# Changing a nanobody against a fibronectin type III domain protein

The target is a fibronectin type III domain protein from Archangiaceae.

Target sequence: MDNLGPTVAITSPANGSSVFLSTAIQATAADNNAVTQVVFYDGATVIGTDTSAPYSLNWSTLFVSKGQHTLTARATDSAGNVTTSAPVVVTVH

Starting nanobody, numbered sequentially along the chain: QVQLVESGGGLVQAGGSLRLSCAASGSDLSLYDTGWYRQAPGKQRELVAAISNKGQIKYADSVKGRFTLSRDNAKNTVYLQMNSLKPEDTAVYYCNVPGEGGYWGQGTQVTVSS

Predicted starting complex, target first:
């Protein structure tokens, strides 16, 4: 129990979708030891952090390169365990 | 919720200048990316200039050297100084903050006559 990390998934946008200007990135995260934060990534770059449910980020793509981007969410629980979500690939136009 | 009000448009002869303003309320523009866009009749809306939350500025190739974007944080306002205007710059100009829900206002009309 105490050695289990949180669960985390990006629920929006859908994998394979297109983004113009901005999108809301939404995630679910759960754990026995309270989730303390969810950090959103584009590749290796942090694009935002949310410390309370519901976990979301309004992501602007004005200064993001056009083409494919891989989004992940990383959840941390109160015991310090970290889980990274499955990737969601989007196309920025 | 952020509200954006564009102003400063008008009718001007080719070669003239206009300064557009995008005044914001409900949020601090310095925390977000802001873009100026334009849309001519029958055309898709295109990005003209943008400033990032870190102060990086970019321009469409068609306006480089003629348009200058600036931000006044004390007035929570973004400006677009448009010099050497051409008839092809005729459009409705909009500002937008994509990270704040992406609303489009009425815009401000710029008409450049020959």

Every structure and binding change described here is a computational prediction, not an experimental observation.

## Round 1: D33T, S52W, G99F

Q: The binder's D33 (CDR1) hydrogen-bonds to target S60 and rests against L62 and F63. Its S52 (CDR2) meets target F63, and its G99 (CDR3) grazes target S22, N58 and S60. Is the D33T, S52W, G99F variant predicted to be worse at binding than the starting design?

A: Yes, it is predicted to be far worse. It cannot be placed reliably on the target. Two large rings may crowd the interface, but no single change can be blamed.

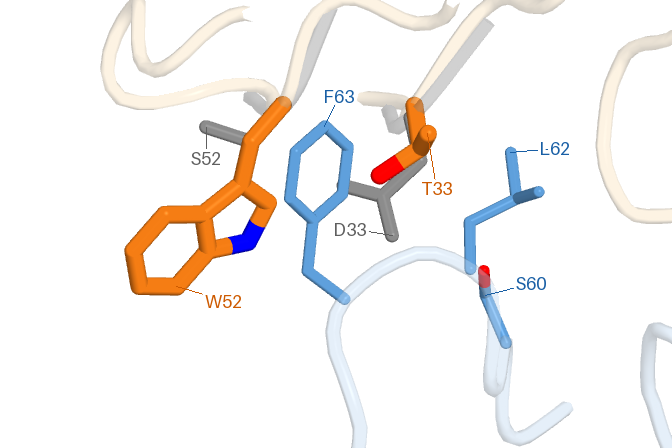
D33T and S52W overlaid on the earlier pose near target S60, L62 and F63, with old side chains gray, new ones orange and target residues blue. Throughout, dashed lines are the polar contacts of just the one model drawn; some don't hold up in repeat predictions, and the text doesn't count them.

## Round 2: A50Q, K58A, G99S

Q: In CDR2, binder A50 lies against target L62 and F63, while K58 touches F63 and hydrogen-bonds to the L62 backbone. Binder G99 skims the target. What would you expect A50Q, K58A and G99S to do to binding?

A: They are predicted to weaken it greatly. No dependable binding position emerges. Glutamine brings polar bulk to a hydrophobic patch, and alanine cannot make lysine's hydrogen bond, so either could contribute.

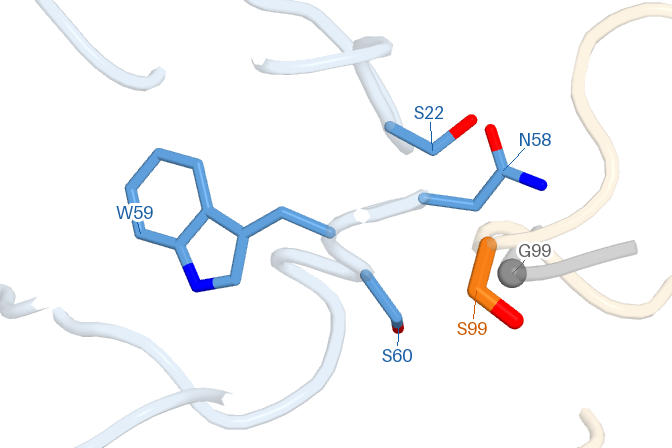
G99S overlaid on the earlier pose, with target S22, N58, W59 and S60.

## Round 3: I51Y, S52Q, G99R

Q: Binder I51 (CDR2) brushes target F63, S52 sits against it, and G99 lies lightly by target S22, N58 and S60. Is the I51Y, S52Q, G99R variant worth synthesizing if the goal is higher predicted affinity?

A: No, it is predicted to bind far worse. Its placement is uncertain. All three side chains grow, which may cause crowding or distort the loops.

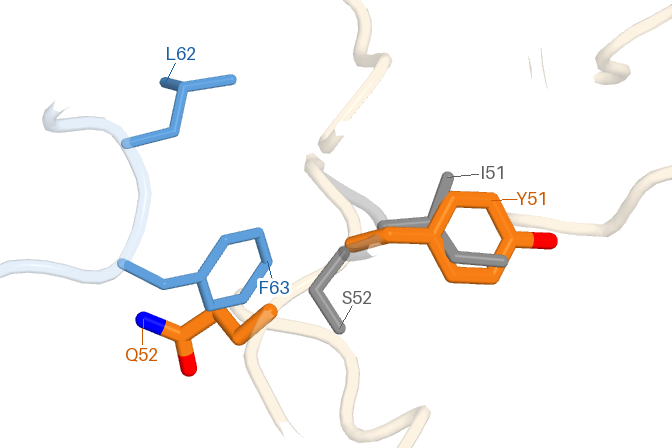
S52Q and I51Y overlaid on the earlier pose, with target L62 and F63.

## Round 4: D33L

Q: Binder D33 hydrogen-bonds to target S60 beside L62 and F63. Is D33L predicted to bind worse than the working design, still the starting sequence?

A: Yes, far worse by prediction, and no trustworthy complex forms. Leucine might seem suited to those hydrophobic neighbors, but its side chain cannot hydrogen-bond to S60. This position probably needs polarity.

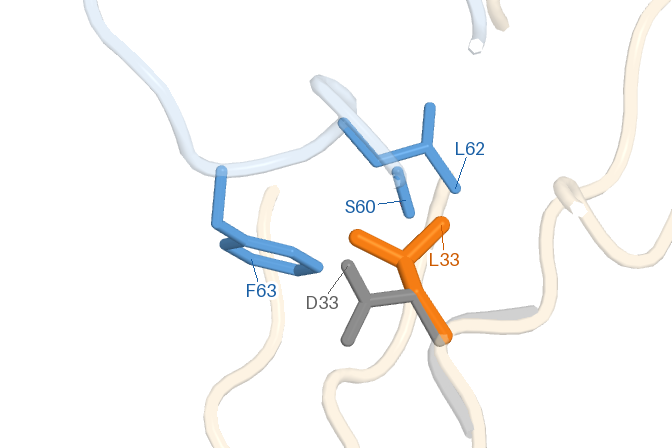
D33L overlaid on the earlier pose, with target S60, L62 and F63.

## Round 5: I57K

Q: Binder I57 (CDR2) makes no lasting contact with the target. What should I57K do to predicted binding, if anything?

A: Probably nothing. The lysine also stays clear of the target, so its charge likely has no partner there. The change is not kept.

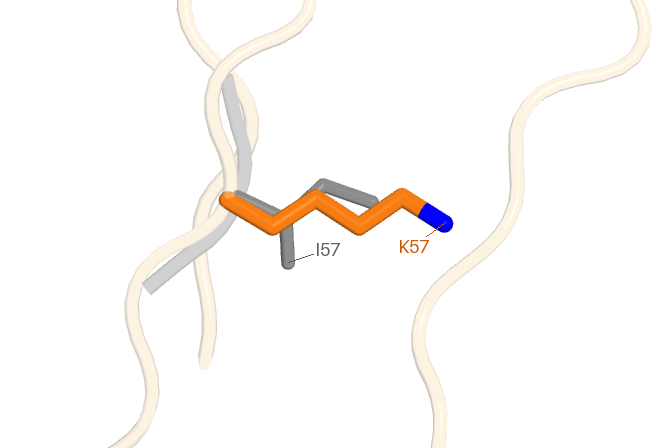
I57K with the old binder overlaid on the new pose and no target residue near enough to draw.

## Round 6: S52H, N96V, E100P

Q: Binder S52 contacts target F63. In CDR3, N96 grazes target L21 and E100 has no regular partner. Is the S52H, N96V, E100P variant worth making?

A: Yes, it is predicted to bind better, and it becomes the working design. H52 keeps the F63 contact, V96 settles against L21, and P100 brushes target S22. Binder Y37, in the framework, gains contact with target L62, and the G99 backbone hydrogen-bonds to S22.

Valine plausibly suits leucine better than a polar amide does, histidine offers F63 a ring, and proline may stiffen CDR3. Their individual shares are unknown.

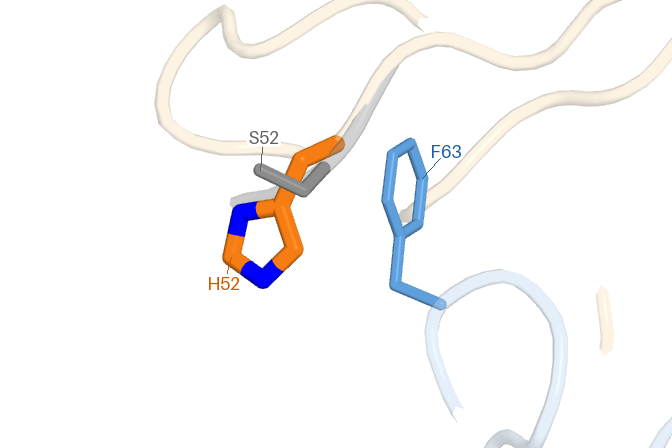
S52H beside target F63.

## Round 7: I57K

Q: Binder I57 now just reaches target F63. In this setting, is I57K expected to be worse at binding than the working design?

A: No, they are predicted to be comparable. Lysine touches F63 just as lightly, suggesting that this side chain matters little. The working design is unchanged.

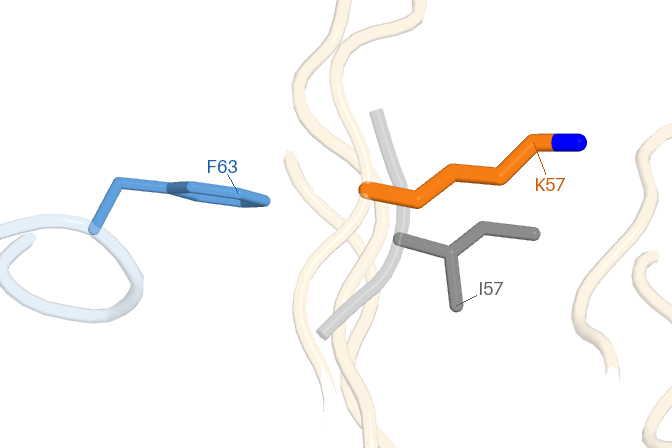
I57K beside target F63.

## Round 8: I57K, P98G, G101L, G102P

Q: Binder I57 skims target F63. In CDR3, P98 presses against target L21, S60 and L62, G101 lacks a regular contact, and G102 brushes L21. What would you expect from I57K, P98G, G101L and G102P together?

A: They are predicted to strengthen binding, and all four are carried forward. The nanobody shifts on the target. G98 only grazes L21 and S22, P102 grazes F20 and S22, L101 has no settled partner, and K57 still skims F63.

Binder Y37 gives up target L62 but hydrogen-bonds to the backbones of L21 and H93. Binder D33 trades L62 and F63 for L21. Moving glycine and proline around probably reshapes CDR3 and permits this fit. I57K, neutral alone, is unlikely to drive it.

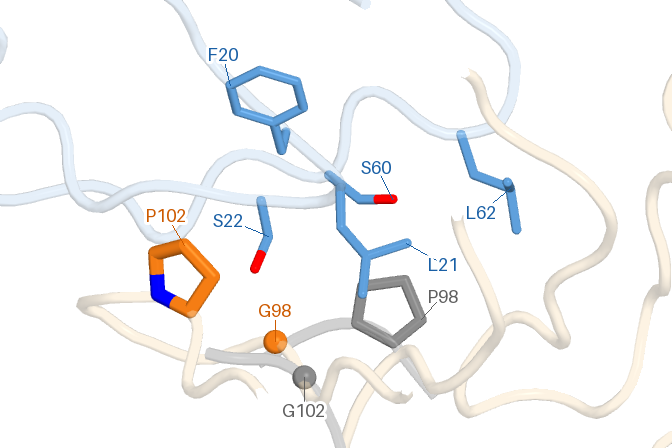
P98G and G102P with target F20, L21, S22, S60 and L62.

## Round 9: A50F, V97W, G99N

Q: Binder A50 rests on target L62, V97 (CDR3) brushes target L21, and the G99 backbone hydrogen-bonds to target S22. Is A50F, V97W, G99N worth synthesizing?

A: No, predicted binding is far worse. The variant has no reliable docked arrangement. Large aromatic rings may not fit where alanine and valine sat, though neither change is isolated.

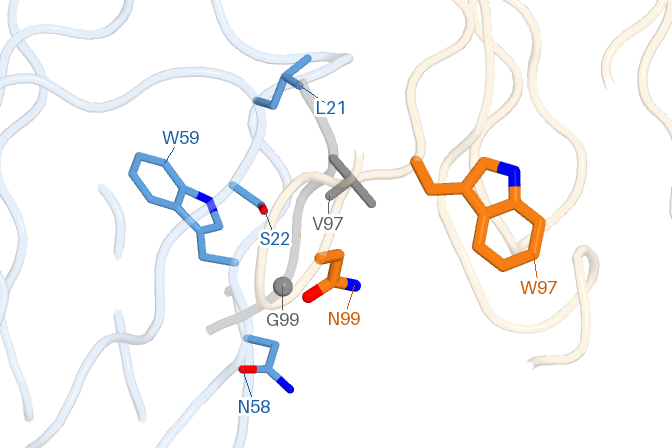
G99N and V97W with target L21, S22, N58 and W59.

## Round 10: D33N, T34N, V97E

Q: Binder D33 touches target L21 and hydrogen-bonds to S60, while binder T34 (CDR1) and V97 graze L21. Is D33N, T34N, V97E expected to be worse at binding than the working design?

A: Yes, it is predicted to be far worse. All three new residues keep the old contacts, so these do not explain the loss. Moving a negative charge from position 33 to 97 may be unfavorable.

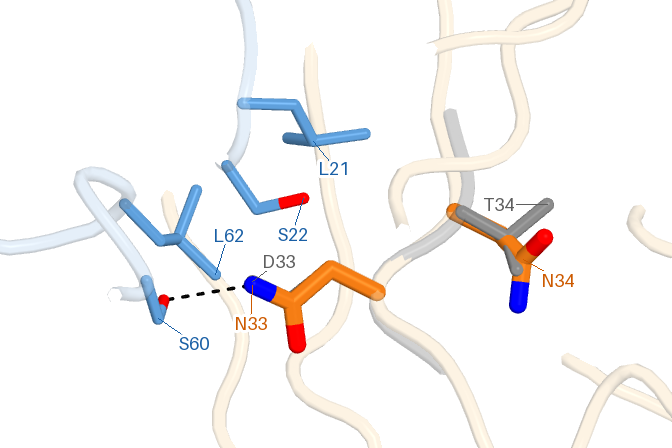
D33N and T34N with target L21, S22, S60 and L62.

## Round 11: D33F, K57R, V97P, G99D

Q: Binder D33 and the G99 backbone hydrogen-bond to target S60 and S22, respectively. Binder K57 skims target F63, and V97 skims target L21. How should D33F, K57R, V97P and G99D affect predicted binding?

A: They are expected to weaken it severely. The complex cannot be modelled with confidence. Phenylalanine, like leucine earlier, cannot supply the S60 hydrogen bond, and proline at 97 may also bend the base of CDR3.

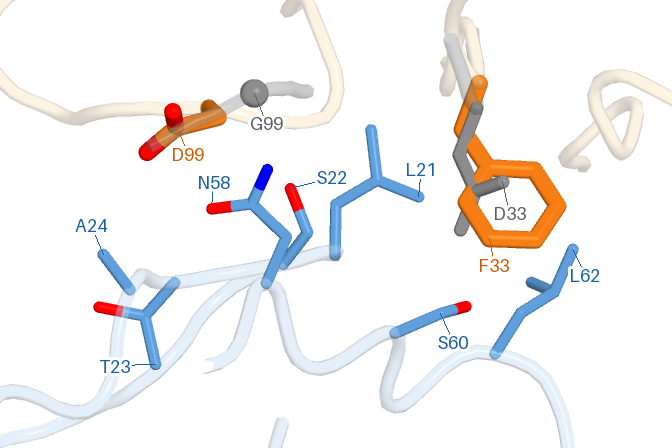
D33F and G99D overlaid on the earlier pose, with target L21, S22, T23, A24, N58, S60 and L62.

## Round 12: I51G, G98K, P100E

Q: Binder I51 brushes target L62, G98 brushes target L21 and S22, and P100 shares a backbone hydrogen bond with target A24. Is I51G, G98K, P100E worth making?

A: No, it is expected to bind far worse. No convincing placement is found. Glycine at 51 may strip support from CDR2, while the other changes could disturb the shape of CDR3.

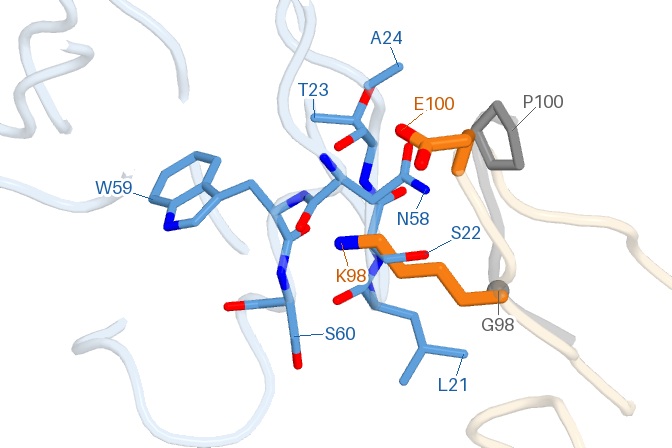
G98K and P100E overlaid on the earlier pose, with target L21, S22, T23, A24, N58, W59 and S60.

## Round 13: P100H

Q: Binder P100 pairs with target A24, backbone to backbone. Is P100H predicted to bind worse than the working design?

A: No, the predictions are comparable. Histidine leans on A24 in place of the hydrogen bond, and binder framework residue L47 gains contact with target L62. These effects may cancel out. Proline stays.

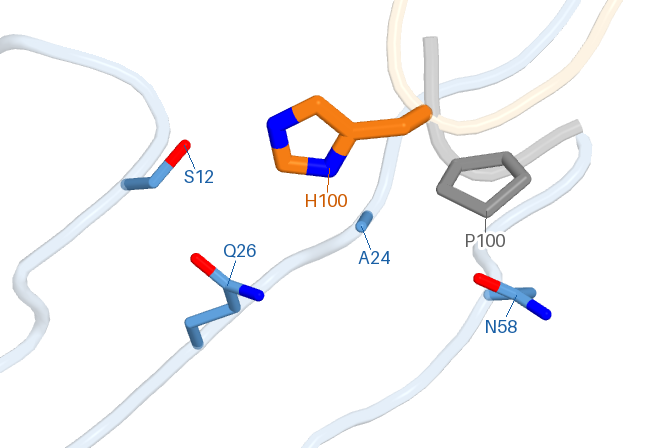
P100H with target S12, A24, Q26 and N58.

## Round 14: D33S

Q: Binder D33 lies against target L21 and hydrogen-bonds to S60. What would you expect D33S to do?

A: It is predicted to weaken binding. Serine keeps both interactions, so the contacts alone do not account for this. Aspartate's charged, longer side chain may make the better hydrogen bond, and it stays.

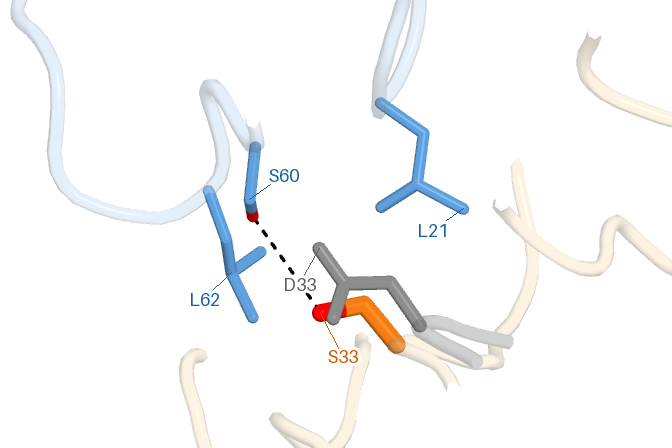
D33S with target L21, S60 and L62.

## Round 15: Q56L, G98P, P100Y, P102R

Q: Binder Q56 (CDR2) rests on target F63, G98 grazes target L21 and S22, P100 bonds to the target's A24 backbone, and P102 grazes target F20 and S22. Is Q56L, G98P, P100Y, P102R worth synthesizing?

A: No, it is predicted to bind far worse. L56 keeps F63, but Y100 and R102 have no lasting contacts. The nanobody shifts, with P98 back against target L21, S60 and L62, and binder Y37 loses its hydrogen bonds to L21 and H93. This resembles a reversal of round 8, suggesting that the shape of CDR3 sets how the framework meets the target.

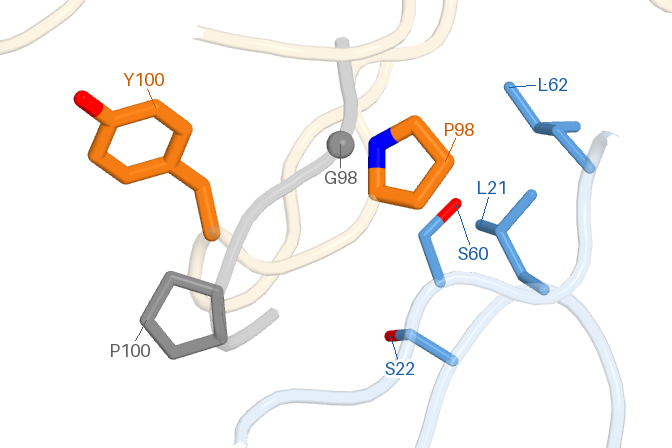
G98P and P100Y with the old binder overlaid on the new pose, alongside target L21, S22, S60 and L62.

## Round 16: G99K

Q: Binder G99 hydrogen-bonds through its backbone to target S22. Is G99K expected to be worse at binding than the working design?

A: No, it is predicted to be better, and it is kept. K99 itself only brushes S22. The binder's P100 backbone takes over the S22 hydrogen bond and pairs with target T23 instead of A24, while binder L47 gains contact with target L62.

The benefit probably comes from repositioning the loop. Earlier replacements of G99 all came with other changes, so they never showed that glycine was required.

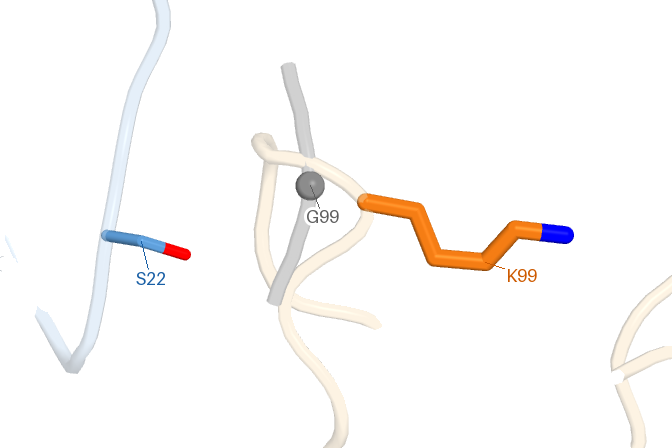
G99K beside target S22.

## Round 17: H52Y

Q: Binder H52 sits against target F63. What should H52Y do to predicted binding?

A: It is expected to weaken it greatly. The variant finds no dependable position on the target. Tyrosine is longer than histidine and may overfill the space, which would also fit the result with tryptophan in round 1.

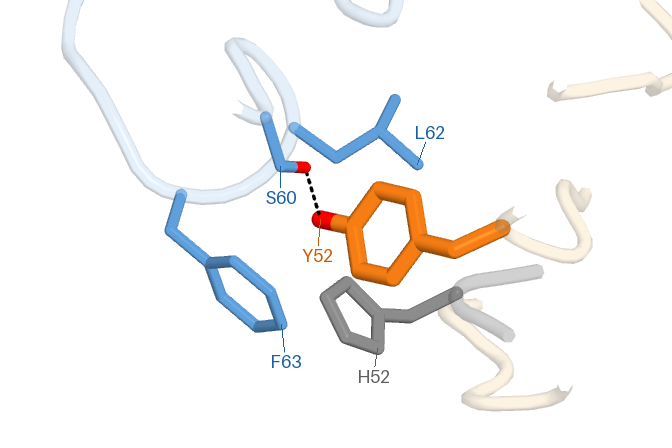
H52Y overlaid on the earlier pose, with target S60, L62 and F63.

## Round 18: L101G

Q: Binder L101 now lies against target T23. Is L101G worth making if the goal is higher predicted affinity?

A: No, it is predicted to bind worse. Glycine loses that contact, and binder P100 loses its hold on target S22 and T23, although the binder's G98 backbone gains a hydrogen bond to S22. Leucine likely steadies the loop against this target strand, so it stays.

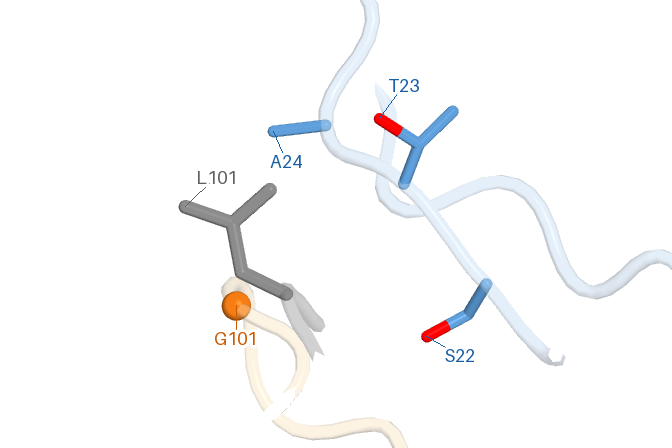
L101G with target S22, T23 and A24.

## Round 19: H52S, K57L, L101G

Q: Binder H52 rests on target F63, K57 skims it, and L101 meets target T23. Is H52S, K57L, L101G expected to be worse at binding than the working design?

A: Yes, it is predicted to be worse. S52 only grazes target L62 and F63, L57 still skims F63, G101 loses T23, and binder L47 parts from L62. L101G is unfavorable alone, so the cost of losing histidine remains uncertain.

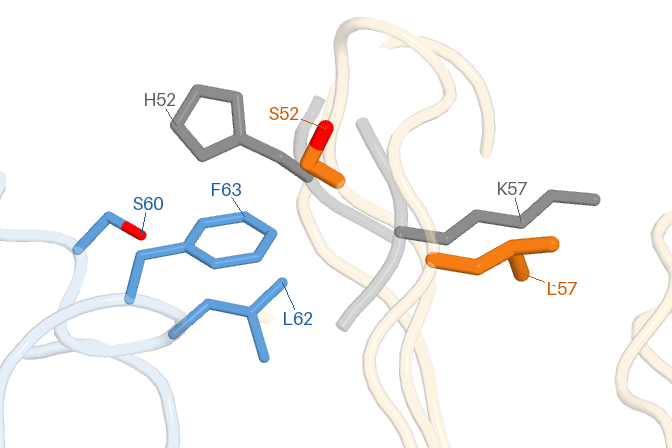
H52S and K57L with target S60, L62 and F63.

## The final design

The best design comes from round 16 and carries S52H, I57K, N96V, P98G, G99K, E100P, G101L and G102P. It is predicted to bind far better than the start, with a confidently modelled interface.

Final sequence: QVQLVESGGGLVQAGGSLRLSCAASGSDLSLYDTGWYRQAPGKQRELVAAIHNKGQKKYADSVKGRFTLSRDNAKNTVYLQMNSLKPEDTAVYYCVVGKPLPYWGQGTQVTVSS

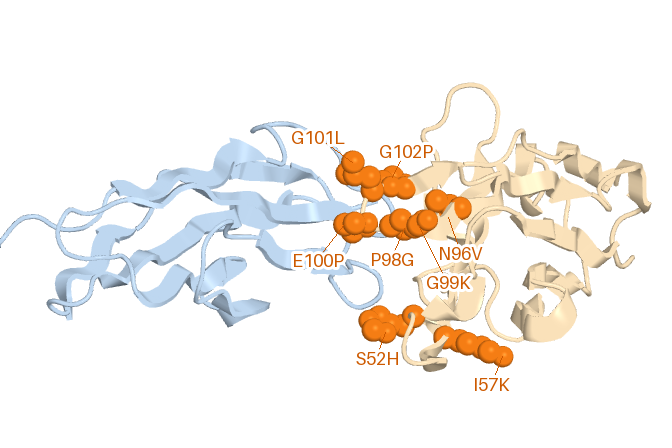
The final complex, with the target pale blue, the binder pale orange and side chains that differ from the start as orange spheres.

## What this target wants from a binder

The predictions favor covering two hydrophobic loop patches. At target F20 and L21, binder V96 meets L21 while framework residues Y37, R45 and W104 meet F20. Y37 also hydrogen-bonds to the target's L21 and H93 backbones. At target L62 and F63, binder L47, A50 and K58 cover L62, while H52, Q56 and K58 cover F63.

Between the patches, target S60 appears to want a polar partner, with aspartate the best tried at binder position 33. Along the target's S22 to A24 strand, the predictions favor a CDR3 that offers backbone hydrogen bonds. Here that means glycine at 98, lysine at 99, proline at 100 and 102, and leucine at 101, with single changes directly supporting K99 and L101. Binder position 57 seems tolerant.

The predictions argue against leucine or serine at binder position 33, tyrosine at 52 and glycine at 101. Bulk at 50, replacing V97 and restoring proline at 98 also look risky, though those were tried only in combination.